Scientist: The target is a GNAT family N-acetyltransferase from Alteromonadales, possibly just one domain of it; such enzymes transfer acetyl groups from acetyl-CoA to their substrates. Its sequence is: MQTYKEAAIEESDLLTSLVRRAKAHWGYPQEWMEEWKEELTISPSYIASNIVVVLESDKKIVGFFGLELKDGFAYLGHLWIEPSHIGTGLGKLLFAKVCKEALNRGYSTMELVADPNAEGFYRRYGATKIDEVHGSILGTPRVLPRLRLNLKSTNKSLNNDAEKRAF
The binder is a nanobody, numbered straight along its chain, and it starts as: QVQLVESGGGLVQAGGSLRLSCAASGITARLFYMAWYRQDPGKQRALVARIKLSGSTEYDDSVKGRFTISRDNAKNTVHLQMNSLKPEDTAVYYCNAERILTNEVYWGQGTQVTVSS

Modelled complex:
């Protein structure tokens, strides 16, 4: 049984572990994972200050999002699925949920900077690339897509598909 | 729109103190590595102090024990307390925000610090 709930501050370590497993799923070098360690932490203060919603299946956390509200747009800071549940449709359900949450709070636009391995997922569900963010990690160049969603049109499409794919 | 606005620079005599402040808007500063850099004429910007998401700090050797970086998450600000100032500390100081996961890097416009003998 799938349910949504607001994250409790006490779930900081559980969510942090999920983020790190999900990020590592793409096969990044361990030294990159170490470099990212602090940014791959979901602190109690992050949970307290942002909209953090957990997806549970059979009373186990299988995913979550972190939505950061900005002046003029919502920012999707986190969207993570437990690796064992990737490809089961839960990512689409969670994405539809965060889009609805942002809409309910009065936003028409959501932005994010995506892992390149996740760009296809977001673009499949209506995001468009609006910039490339150039940088490096430990001397290796790395280019990340900045994506934007029109929440009204995207949320309507996702809700229809999400209802049909709720497993 | 992201903005980093520095304040607190100025002219001070050697041995004196200054407190630099950096007000962030458009980002949540606690989600970024926040830092102070300095720039000497004709040189690249050099790290002076950094505060990480965990709150741990790092300093250039020349300022250890004299400078302290701190963050006020409630006010979305970062500070550099500069004590026992020397003429060699004279430079333009820049606030920097960096998020490694996203390649996001932001800079303030800089504030002049001048330490007279």
């Amino acid at each position: 049984m799938q349910t949504y709930k607001e994250a409790a501050i006490e779930e900081s370590d559980l969510l942090t572990s999920l983020v790190r497993r999900a990020k590592a799923h793409w096969g990044y070098p361990q030294e990159w994972m170490e470099e990212w360690k602090e940014e791959l932490t979901i602190s109690p203060s992050y949970i307290a200050s942002n909209i953090v919603v957990v997806l549970e299946s059979d009373k186990k956390i299988v995913g979550f999002f972190g939505l950061e509200l900005k002046d003029g747009f919502a920012y999707l800071g986190h969207l993570w699925i437990e690796p064992s549940h990737i490809g089961t449709g839960l990512g689409k359900l969670l994405f539809a949920k965060v889009c609805k949450e942002a809409l309910n709070r009065g936003y028409s636009t959501m932005e994010l900077v995506a892992d390149p391995n996740a760009e296809g997922f977001y673009r499949r569900y209506g995001a468009t690339k609006i910039d490339e963010v150039h940088g490096s990690i430990l001397g290796t160049p790395r280019v990340l897509p900045r994506l934007r969603l029109n929440l009204k049109s995207t949320n309507k499409s996702l809700n229809n598909d999400a209802e049909k794919r709720a497993f | 729109q992201v903005q980093l606005v520095e304040s607190g620079g100025g002219l001070v005599q050697a041995g004196g103190s200054l407190r630099l402040s950096c007000a962030a808007s458009g980002i949540t500063a606690r989600l970024f590595y926040m830092a102070w850099y300095r720039q000497d004429p004709g040189k690249q910007r050099a790290l002076v102090a950094r505060i990480k998401l965990s709150g741990s700090t790092e300093y250039d050797d020349s300022v250890k024990g004299r400078f302290t970086i701190s963050r006020d998450n409630a006010k979305n600000t970062v500070h550099l307390q500069m004590n026992s100032l020397k003429p060699e500390d004279t430079a333009v100081y820049y606030c920097n925000a960096e998020r490694i996961l996203t390649n996001e890097v932001y800079w303030g416009q800089g504030t002049q610090v001048t330490v007279s003998s």
How does this starting design sit?

Colleague: On the target's helices and a neighboring group of strands. In the binder's first loop, Arg30 hydrogen-bonds to the target's Ser49, Leu31 rests on Tyr46 and Tyr33 on Glu39. In the second, Lys52 and Leu53 lie against the target's Glu38, and Ser54 hydrogen-bonds to it. In the third, Ile100 and Leu101 cover the target's Trp36, Thr102 meets Val113, and Asn103 reaches the strands at Val133 to Gly135 and Leu144. All of this, outcomes included, is computed by a structure prediction model rather than measured, and real binding may differ.

Scientist: Take arginine 30 to leucine together with arginine 99 to tyrosine. Is that variant predicted to bind the target more tightly or more loosely than the working design, which for now is the starting one?

Colleague: Arg30 has its hydrogen bond to the target's Ser49, while Arg99 only grazes Glu39, Glu68, Tyr75 and His78. The prediction is much looser binding, so the working design stays. The model finds no placement it trusts, so there are no new contacts to read. Both mutations remove a positive charge near an acidic surface, which may be part of the reason, but the pair can't be split.

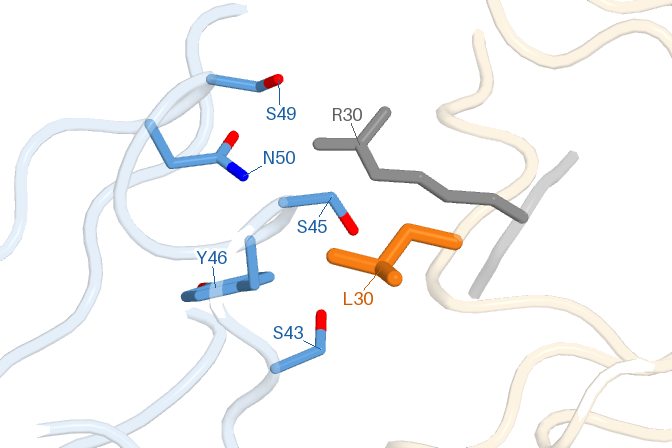
Arginine 30 to leucine, laid onto the earlier design's pose, with the old side chain gray, the new one orange and target residues blue, among them Ser45, Tyr46 and Ser49. The close-ups each come from a single predicted structure, whose polar contacts are dashed; the description keeps to bonds found in a majority of the models.

Scientist: In what direction, if any, are serine 54 to alanine and arginine 99 to glycine predicted to move binding?

Colleague: Ser54 hydrogen-bonds to the target's Glu38 through both its backbone and its side chain; Arg99 has the same light contacts as before. The predicted direction is downward, and steeply, so this variant is dropped. Again no reliable pose emerges. Alanine can't make the side-chain hydrogen bond and glycine has no side chain at all, so either loss could contribute.

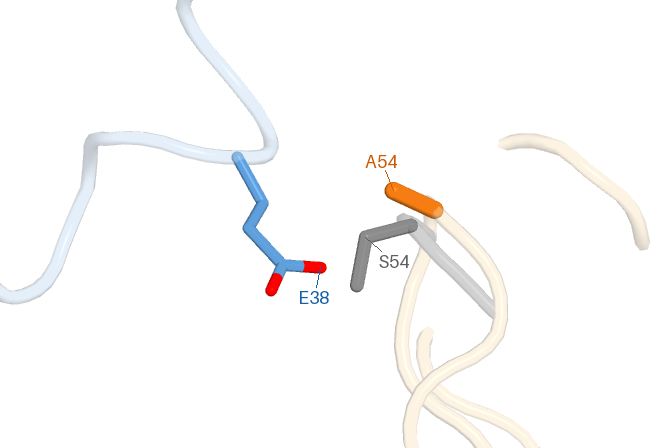
Serine 54 to alanine, laid onto the earlier design's pose, beside the target's Glu38.

Scientist: My supervisor wants this one checked: is the threonine 28 to serine version predicted to be a better binder than the working design?

Colleague: Thr28 sits at the edge of the interface, just brushing the target's Lys70. Yes, it is predicted to be the better binder, and it becomes the working design. Yet Ser28 brushes Lys70 just as lightly, so the contacts don't explain the gain.

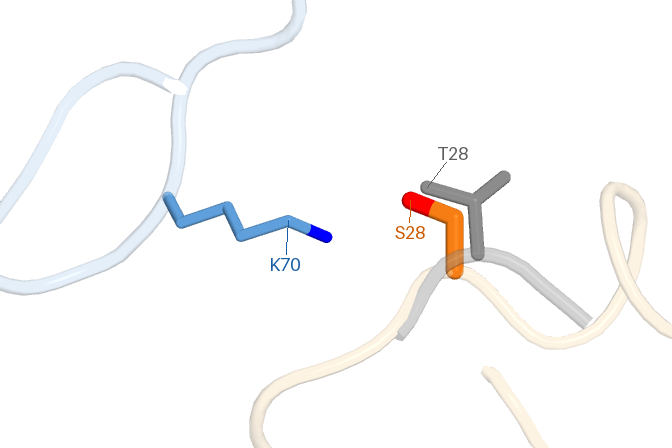
Threonine 28 to serine, near the target's Lys70.

Scientist: True or false: asparagine 103 to tyrosine is expected to cost the binder some of its binding.

Colleague: Asn103's side chain hydrogen-bonds to the target's backbone at Val133 and Arg142, and packs among Val133, His134, Gly135 and Leu144. True: a large loss is predicted, and the mutation isn't kept. Tyr103 still packs widely there and hydrogen-bonds to the backbone of Ser136, but Asn103's two backbone bonds are gone. Elsewhere, the binder's Glu104 gains a hydrogen bond to the target's Tyr75, and Ile100 leaves Glu35. Tyrosine is probably too bulky to replace what the compact asparagine does here.

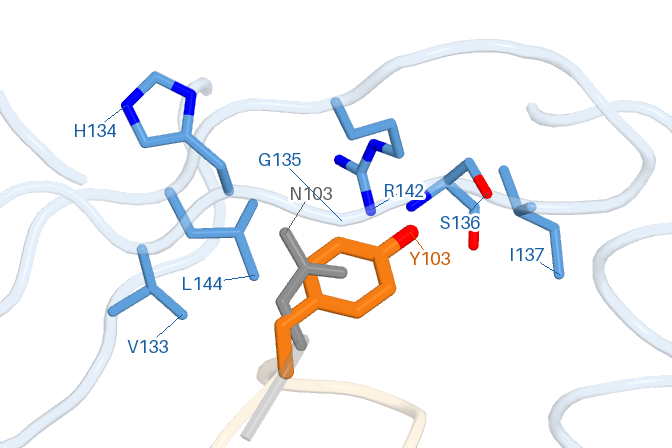
Asparagine 103 to tyrosine, among target residues including Val133, His134, Gly135, Ser136 and Arg142.

Scientist: What's the likely effect of serine 56 to isoleucine with glutamate 98 to tyrosine?

Colleague: Ser56 lightly touches the target's Glu38, and Glu98 has no lasting contact with the target. A loss in binding is predicted, so the working design is unchanged. Ile56 touches Glu38 no more firmly than serine did, Tyr98 only skims Glu39 and Ser136, and the binder's Ile100 loses its packing on Glu35. Two larger, less polar side chains seem to gain little here, though which one does the harm is unclear.

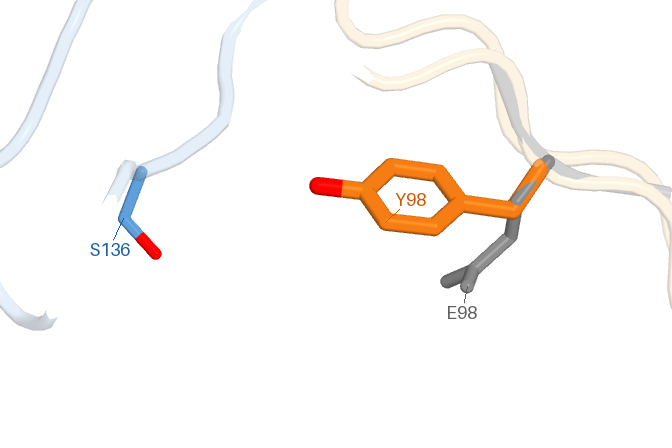
Glutamate 98 to tyrosine, near the target's Ser136.

Scientist: Is arginine 30 to leucine with tyrosine 33 to leucine a predicted upgrade or a downgrade?

Colleague: Arg30 holds the target's Ser49 by a hydrogen bond, and Tyr33 lies loosely against Glu35, Glu38 and Glu39. It's a predicted downgrade, and it isn't carried forward. Neither leucine keeps a steady contact with the target, although the binder's Ile100 now packs on Glu39. Leucine's side chain can't hydrogen-bond, which may leave it poorly suited to this polar, acidic stretch; the two changes share the blame.

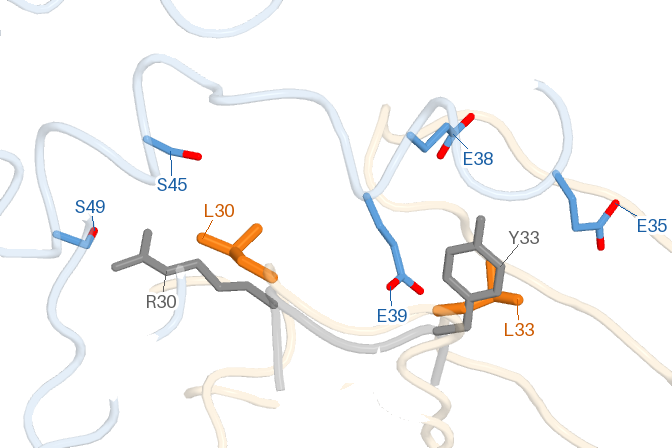
Arginine 30 to leucine and tyrosine 33 to leucine, near target residues Glu35, Glu38, Glu39, Ser45 and Ser49.

Scientist: Next, tyrosine 33 to asparagine with leucine 101 to phenylalanine. Is the predicted binding tighter or looser than the working design's?

Colleague: Tyr33 has those same light contacts with the three glutamates. Leu101 is more deeply involved: it packs on the target's Trp36, Glu39 and Leu40, and its backbone hydrogen-bonds to Glu39. Much looser, by the prediction, so the variant is set aside. The model can't place it with confidence. Phenylalanine may be too large for leucine's spot, but the asparagine could matter too.

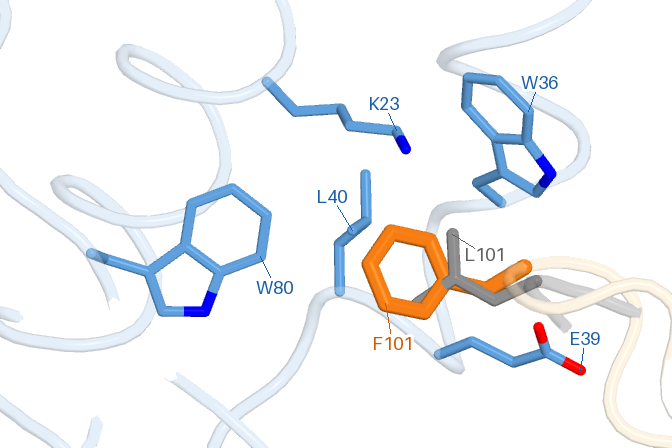
Leucine 101 to phenylalanine, among target residues including Trp36, Glu39 and Leu40.

Scientist: Which way, if any, is binding predicted to move with arginine 99 to histidine and isoleucine 100 to phenylalanine?

Colleague: In the working design, Arg99 forms a salt bridge with the target's Glu68. Ile100 packs on Glu35 and Trp36, and its backbone hydrogen-bonds to Glu39. Binding is predicted to move sharply downward, so nothing changes in the working design. No dependable pose comes out. Histidine is mostly uncharged at neutral pH, so a weaker pull on Glu68 is a plausible factor, with the bulkier phenylalanine as another.

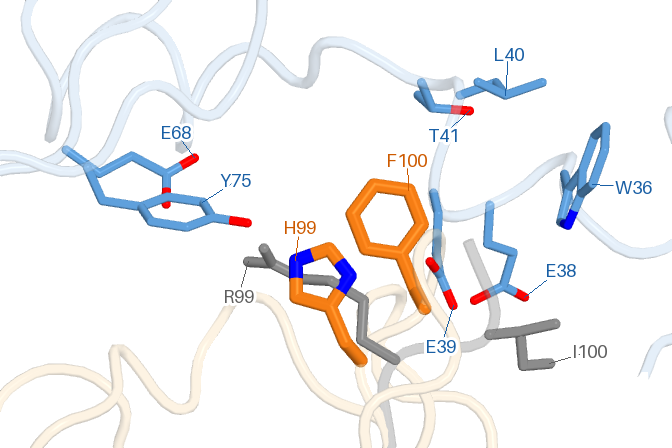
Arginine 99 to histidine and isoleucine 100 to phenylalanine, laid onto the earlier design's pose, near target residues including Trp36, Glu39 and Glu68.

Scientist: Another one to verify for my supervisor: is leucine 53 to phenylalanine plus leucine 101 to isoleucine predicted to be the better binder?

Colleague: Leu53 packs on the target's Glu38 and Glu39, with a backbone hydrogen bond to Glu38; Leu101 still covers Trp36, Glu39 and Leu40. No, it's predicted to be a far poorer binder, and the working design stands. Its pose is too uncertain to interpret. Both new side chains are still greasy, so shape may count here as well as greasiness, but the pair doesn't show at which position.

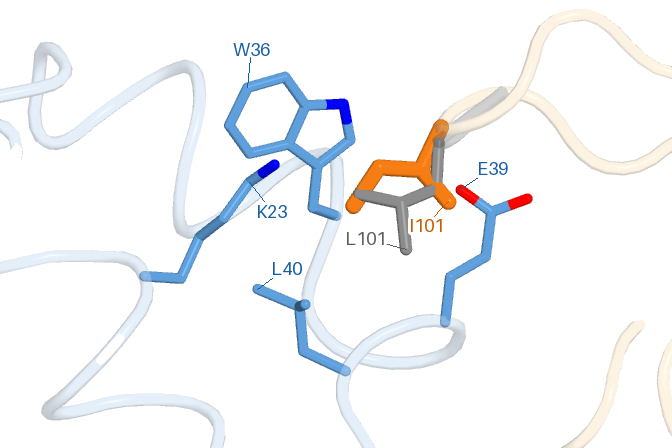
Leucine 101 to isoleucine, near the target's Lys23, Trp36, Glu39 and Leu40.

Scientist: True or false: glutamate 104 to leucine is expected to cost the binder some of its binding.

Colleague: Glu104 makes a salt bridge with the target's Arg146. False: binding is predicted to improve, and this becomes the working design. Leu104 gives up the salt bridge and packs on the target's Tyr75 and Val113 instead, while the backbone of the binder's Gly26 picks up a hydrogen bond to Asp71. A greasy side chain probably suits Tyr75 and Val113 better than a charged one.

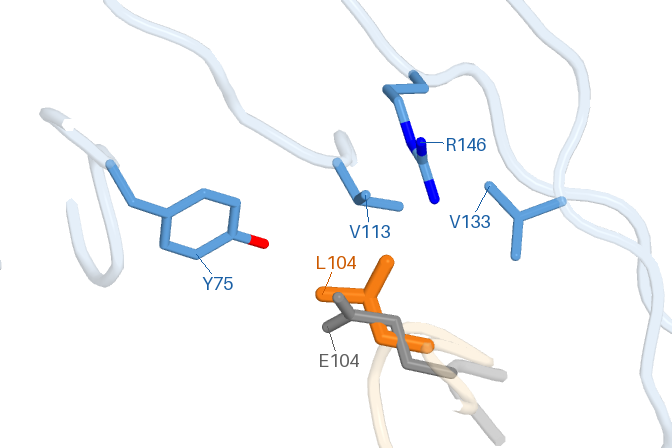
Glutamate 104 to leucine, near the target's Tyr75, Val113, Val133 and Arg146.

Scientist: And the likely effect of leucine 31 to glycine with leucine 53 to tyrosine?

Colleague: Leu31 packs on the target's Tyr46 and Glu68, and Leu53 sits on Glu38 and Glu39 as before. A large loss is predicted, so the variant is rejected. The model settles on no clear pose. Glycine has no side chain to cover Tyr46, which could account for some of the drop, with tyrosine 53 as the other suspect.

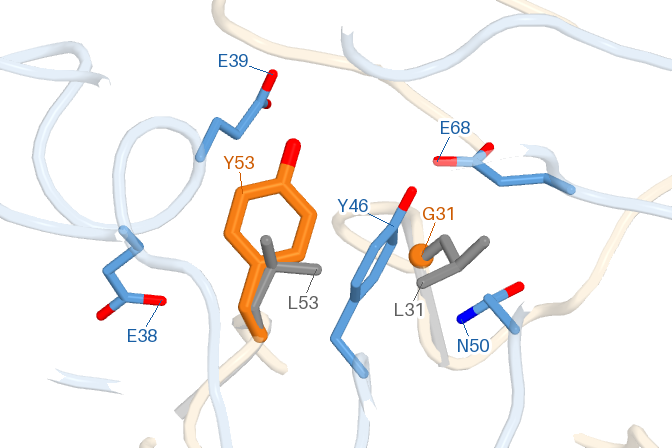
Leucine 31 to glycine and leucine 53 to tyrosine, laid onto the earlier design's pose, near target residues including Glu38, Glu39, Tyr46 and Glu68.

Scientist: Phenylalanine 32 to tyrosine, together with valine 105 to asparagine: predicted upgrade or downgrade?

Colleague: Neither Phe32 nor Val105 has a steady contact with the target. It's a predicted upgrade, and both mutations join the working design. The new residues don't touch the target either. The one gain is nearby, where the binder's Arg99 now also packs on Glu39. Any benefit must be indirect, and the contacts don't say which mutation brings it.

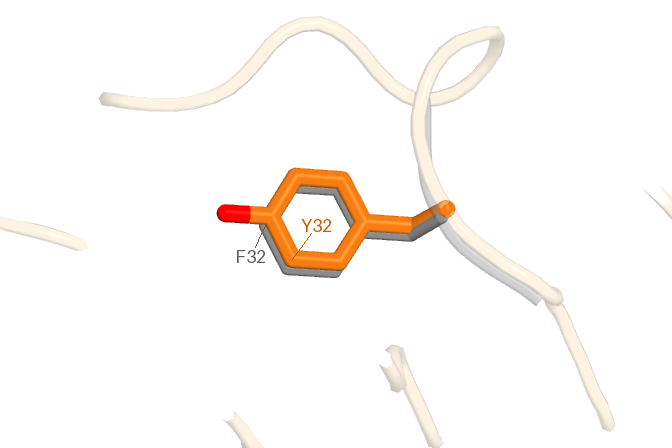
Phenylalanine 32 to tyrosine, with no target residue close enough to be drawn.

Scientist: For tyrosine 33 to histidine with arginine 99 to tyrosine, is the predicted binding tighter or looser?

Colleague: Tyr33 now packs on the target's Glu38, while Arg99 packs on Glu39 and keeps its salt bridge with Glu68. Much looser, the model predicts, so the working design holds. His33 gains a hydrogen bond to Glu39, and Tyr99 packs on Glu39 and hydrogen-bonds to its backbone. Against that, the salt bridge goes, Gly26 loses Asp71, Leu31 loses Glu68 and Leu104 loses Tyr75. Tyrosine has no positive charge to offer Glu68, a likely part of the cost.

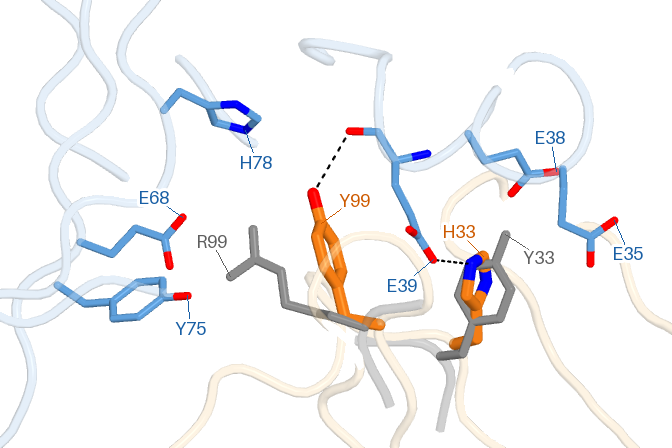
Tyrosine 33 to histidine and arginine 99 to tyrosine, near target residues including Glu35, Glu38, Glu39 and Glu68.

Scientist: In what direction is serine 56 to histidine predicted to move binding?

Colleague: Ser56 barely meets the target's Glu38. No direction: binding is predicted to stay about where it is, and the working design keeps its serine. His56 has no steady contact with the target, and so little was at stake in the first place that a flat result is unsurprising.

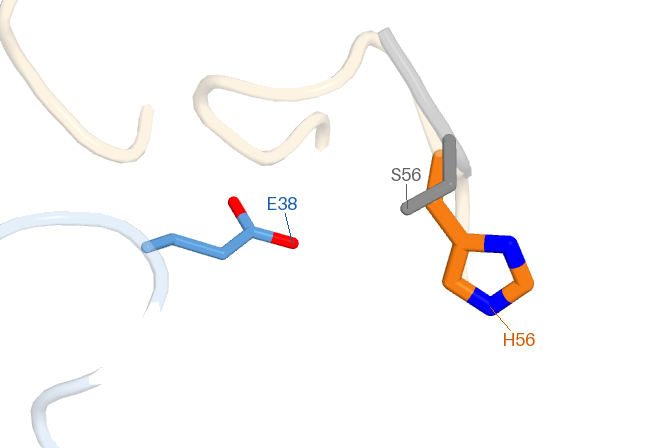
Serine 56 to histidine, near the target's Glu38.

Scientist: Now arginine 99 to isoleucine, alone. Is it predicted to be a better binder than the working design?

Colleague: Arg99 has its salt bridge with the target's Glu68 and its packing on Glu39. No, a far poorer one is predicted, and arginine stays. No trustworthy pose is left to examine. With no second mutation to share the blame, the predicted loss belongs to this position, and the likely reason is that isoleucine carries no charge to pair with Glu68.

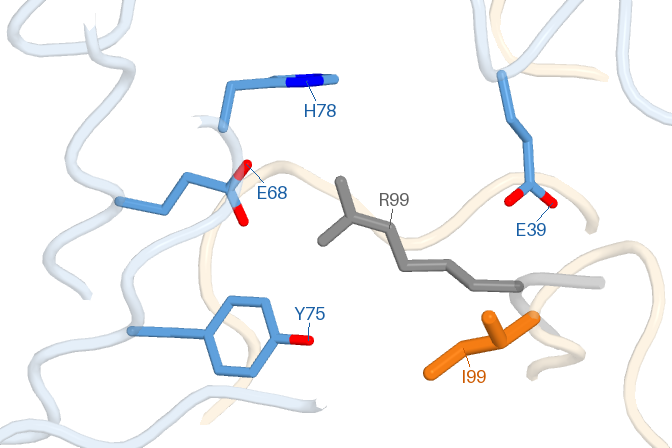
Arginine 99 to isoleucine, laid onto the earlier design's pose, near the target's Glu39, Glu68, Tyr75 and His78.

Scientist: True or false: tyrosine 33 to lysine with leucine 104 to histidine is expected to cost the binder some binding.

Colleague: Tyr33 packs on the target's Glu38, and Leu104 on Tyr75 and Val113. True, and the predicted loss is large, so neither mutation is kept. Lys33 does form a salt bridge with Glu35, but His104 only skims Tyr75, Val113 and Arg146. Arg99 trades its salt bridge with Glu68 for a hydrogen bond to the backbone of Glu39. Ile100 gains packing on Ile137, while Gly26 loses Asp71 and Leu31 loses Glu68. The more polar histidine probably suits Tyr75 and Val113 less well, though lysine 33 may also contribute.

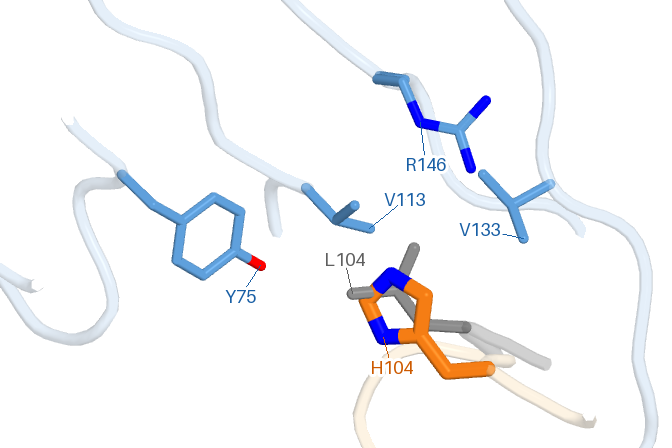
Leucine 104 to histidine, near the target's Tyr75, Val113, Val133 and Arg146.

Scientist: What's the likely effect of asparagine 103 to lysine?

Colleague: Asn103 still has its two hydrogen bonds to the target's backbone, at Val133 and Arg142, and its packing around them. A large loss in binding is predicted, so asparagine stays. The model offers no pose it is sure of. Like tyrosine, lysine is much larger than asparagine, and size may well be what this site refuses.

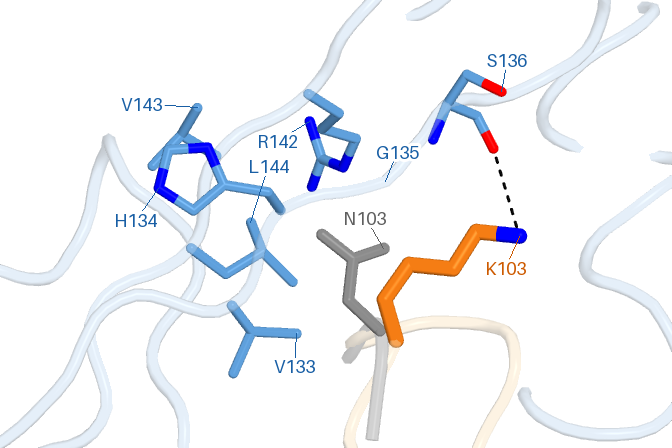
Asparagine 103 to lysine, among target residues including Val133, His134, Gly135, Arg142 and Leu144.

Scientist: So where does the working design end up?

Colleague: The best design overall carries four mutations: threonine 28 to serine, phenylalanine 32 to tyrosine, glutamate 104 to leucine and valine 105 to asparagine. It is predicted to bind far better than the starting design. Its sequence is: QVQLVESGGGLVQAGGSLRLSCAASGISARLYYMAWYRQDPGKQRALVARIKLSGSTEYDDSVKGRFTISRDNAKNTVHLQMNSLKPEDTAVYYCNAERILTNLNYWGQGTQVTVSS

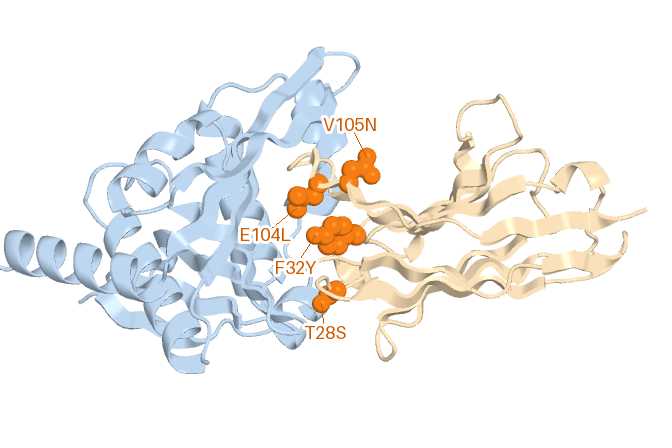
The whole final complex, with the target pale blue, the binder pale orange and the side chains that differ from the start shown as orange spheres.

Scientist: What does this target want from a binder, then?

Colleague: The predictions favor a positive charge at binder position 99, facing the target's Glu68 and Glu39. Isoleucine alone fares far worse there, and glycine, histidine and tyrosine all fare far worse in pairs. They also favor a compact, polar asparagine at 103, where its side chain can reach the target's backbone; tyrosine and lysine each do far worse alone. At 104 they favor a greasy side chain against Tyr75 and Val113: leucine beats glutamate, and histidine does badly, though only in a pair.

Other positions carry more doubt, because they change only in pairs. Leucine looks best kept at 31, 53 and 101, and isoleucine at 100, where they cover Tyr46, Trp36, Leu40 and the helix glutamates. Arg30, Tyr33 and Ser54 also look worth keeping near Ser49 and those glutamates; at 33, even a new salt bridge or hydrogen bond comes with a large predicted loss.

At the edges, serine at 28 is predicted to help for no visible reason, as is the pair at 32 and 105. Position 56 tolerates histidine in the predictions but gains nothing from it. What the predictions advise against is giving up the charge at 99, putting bulk at 103, or judging a mutation by one new contact without asking what the rest of the interface loses.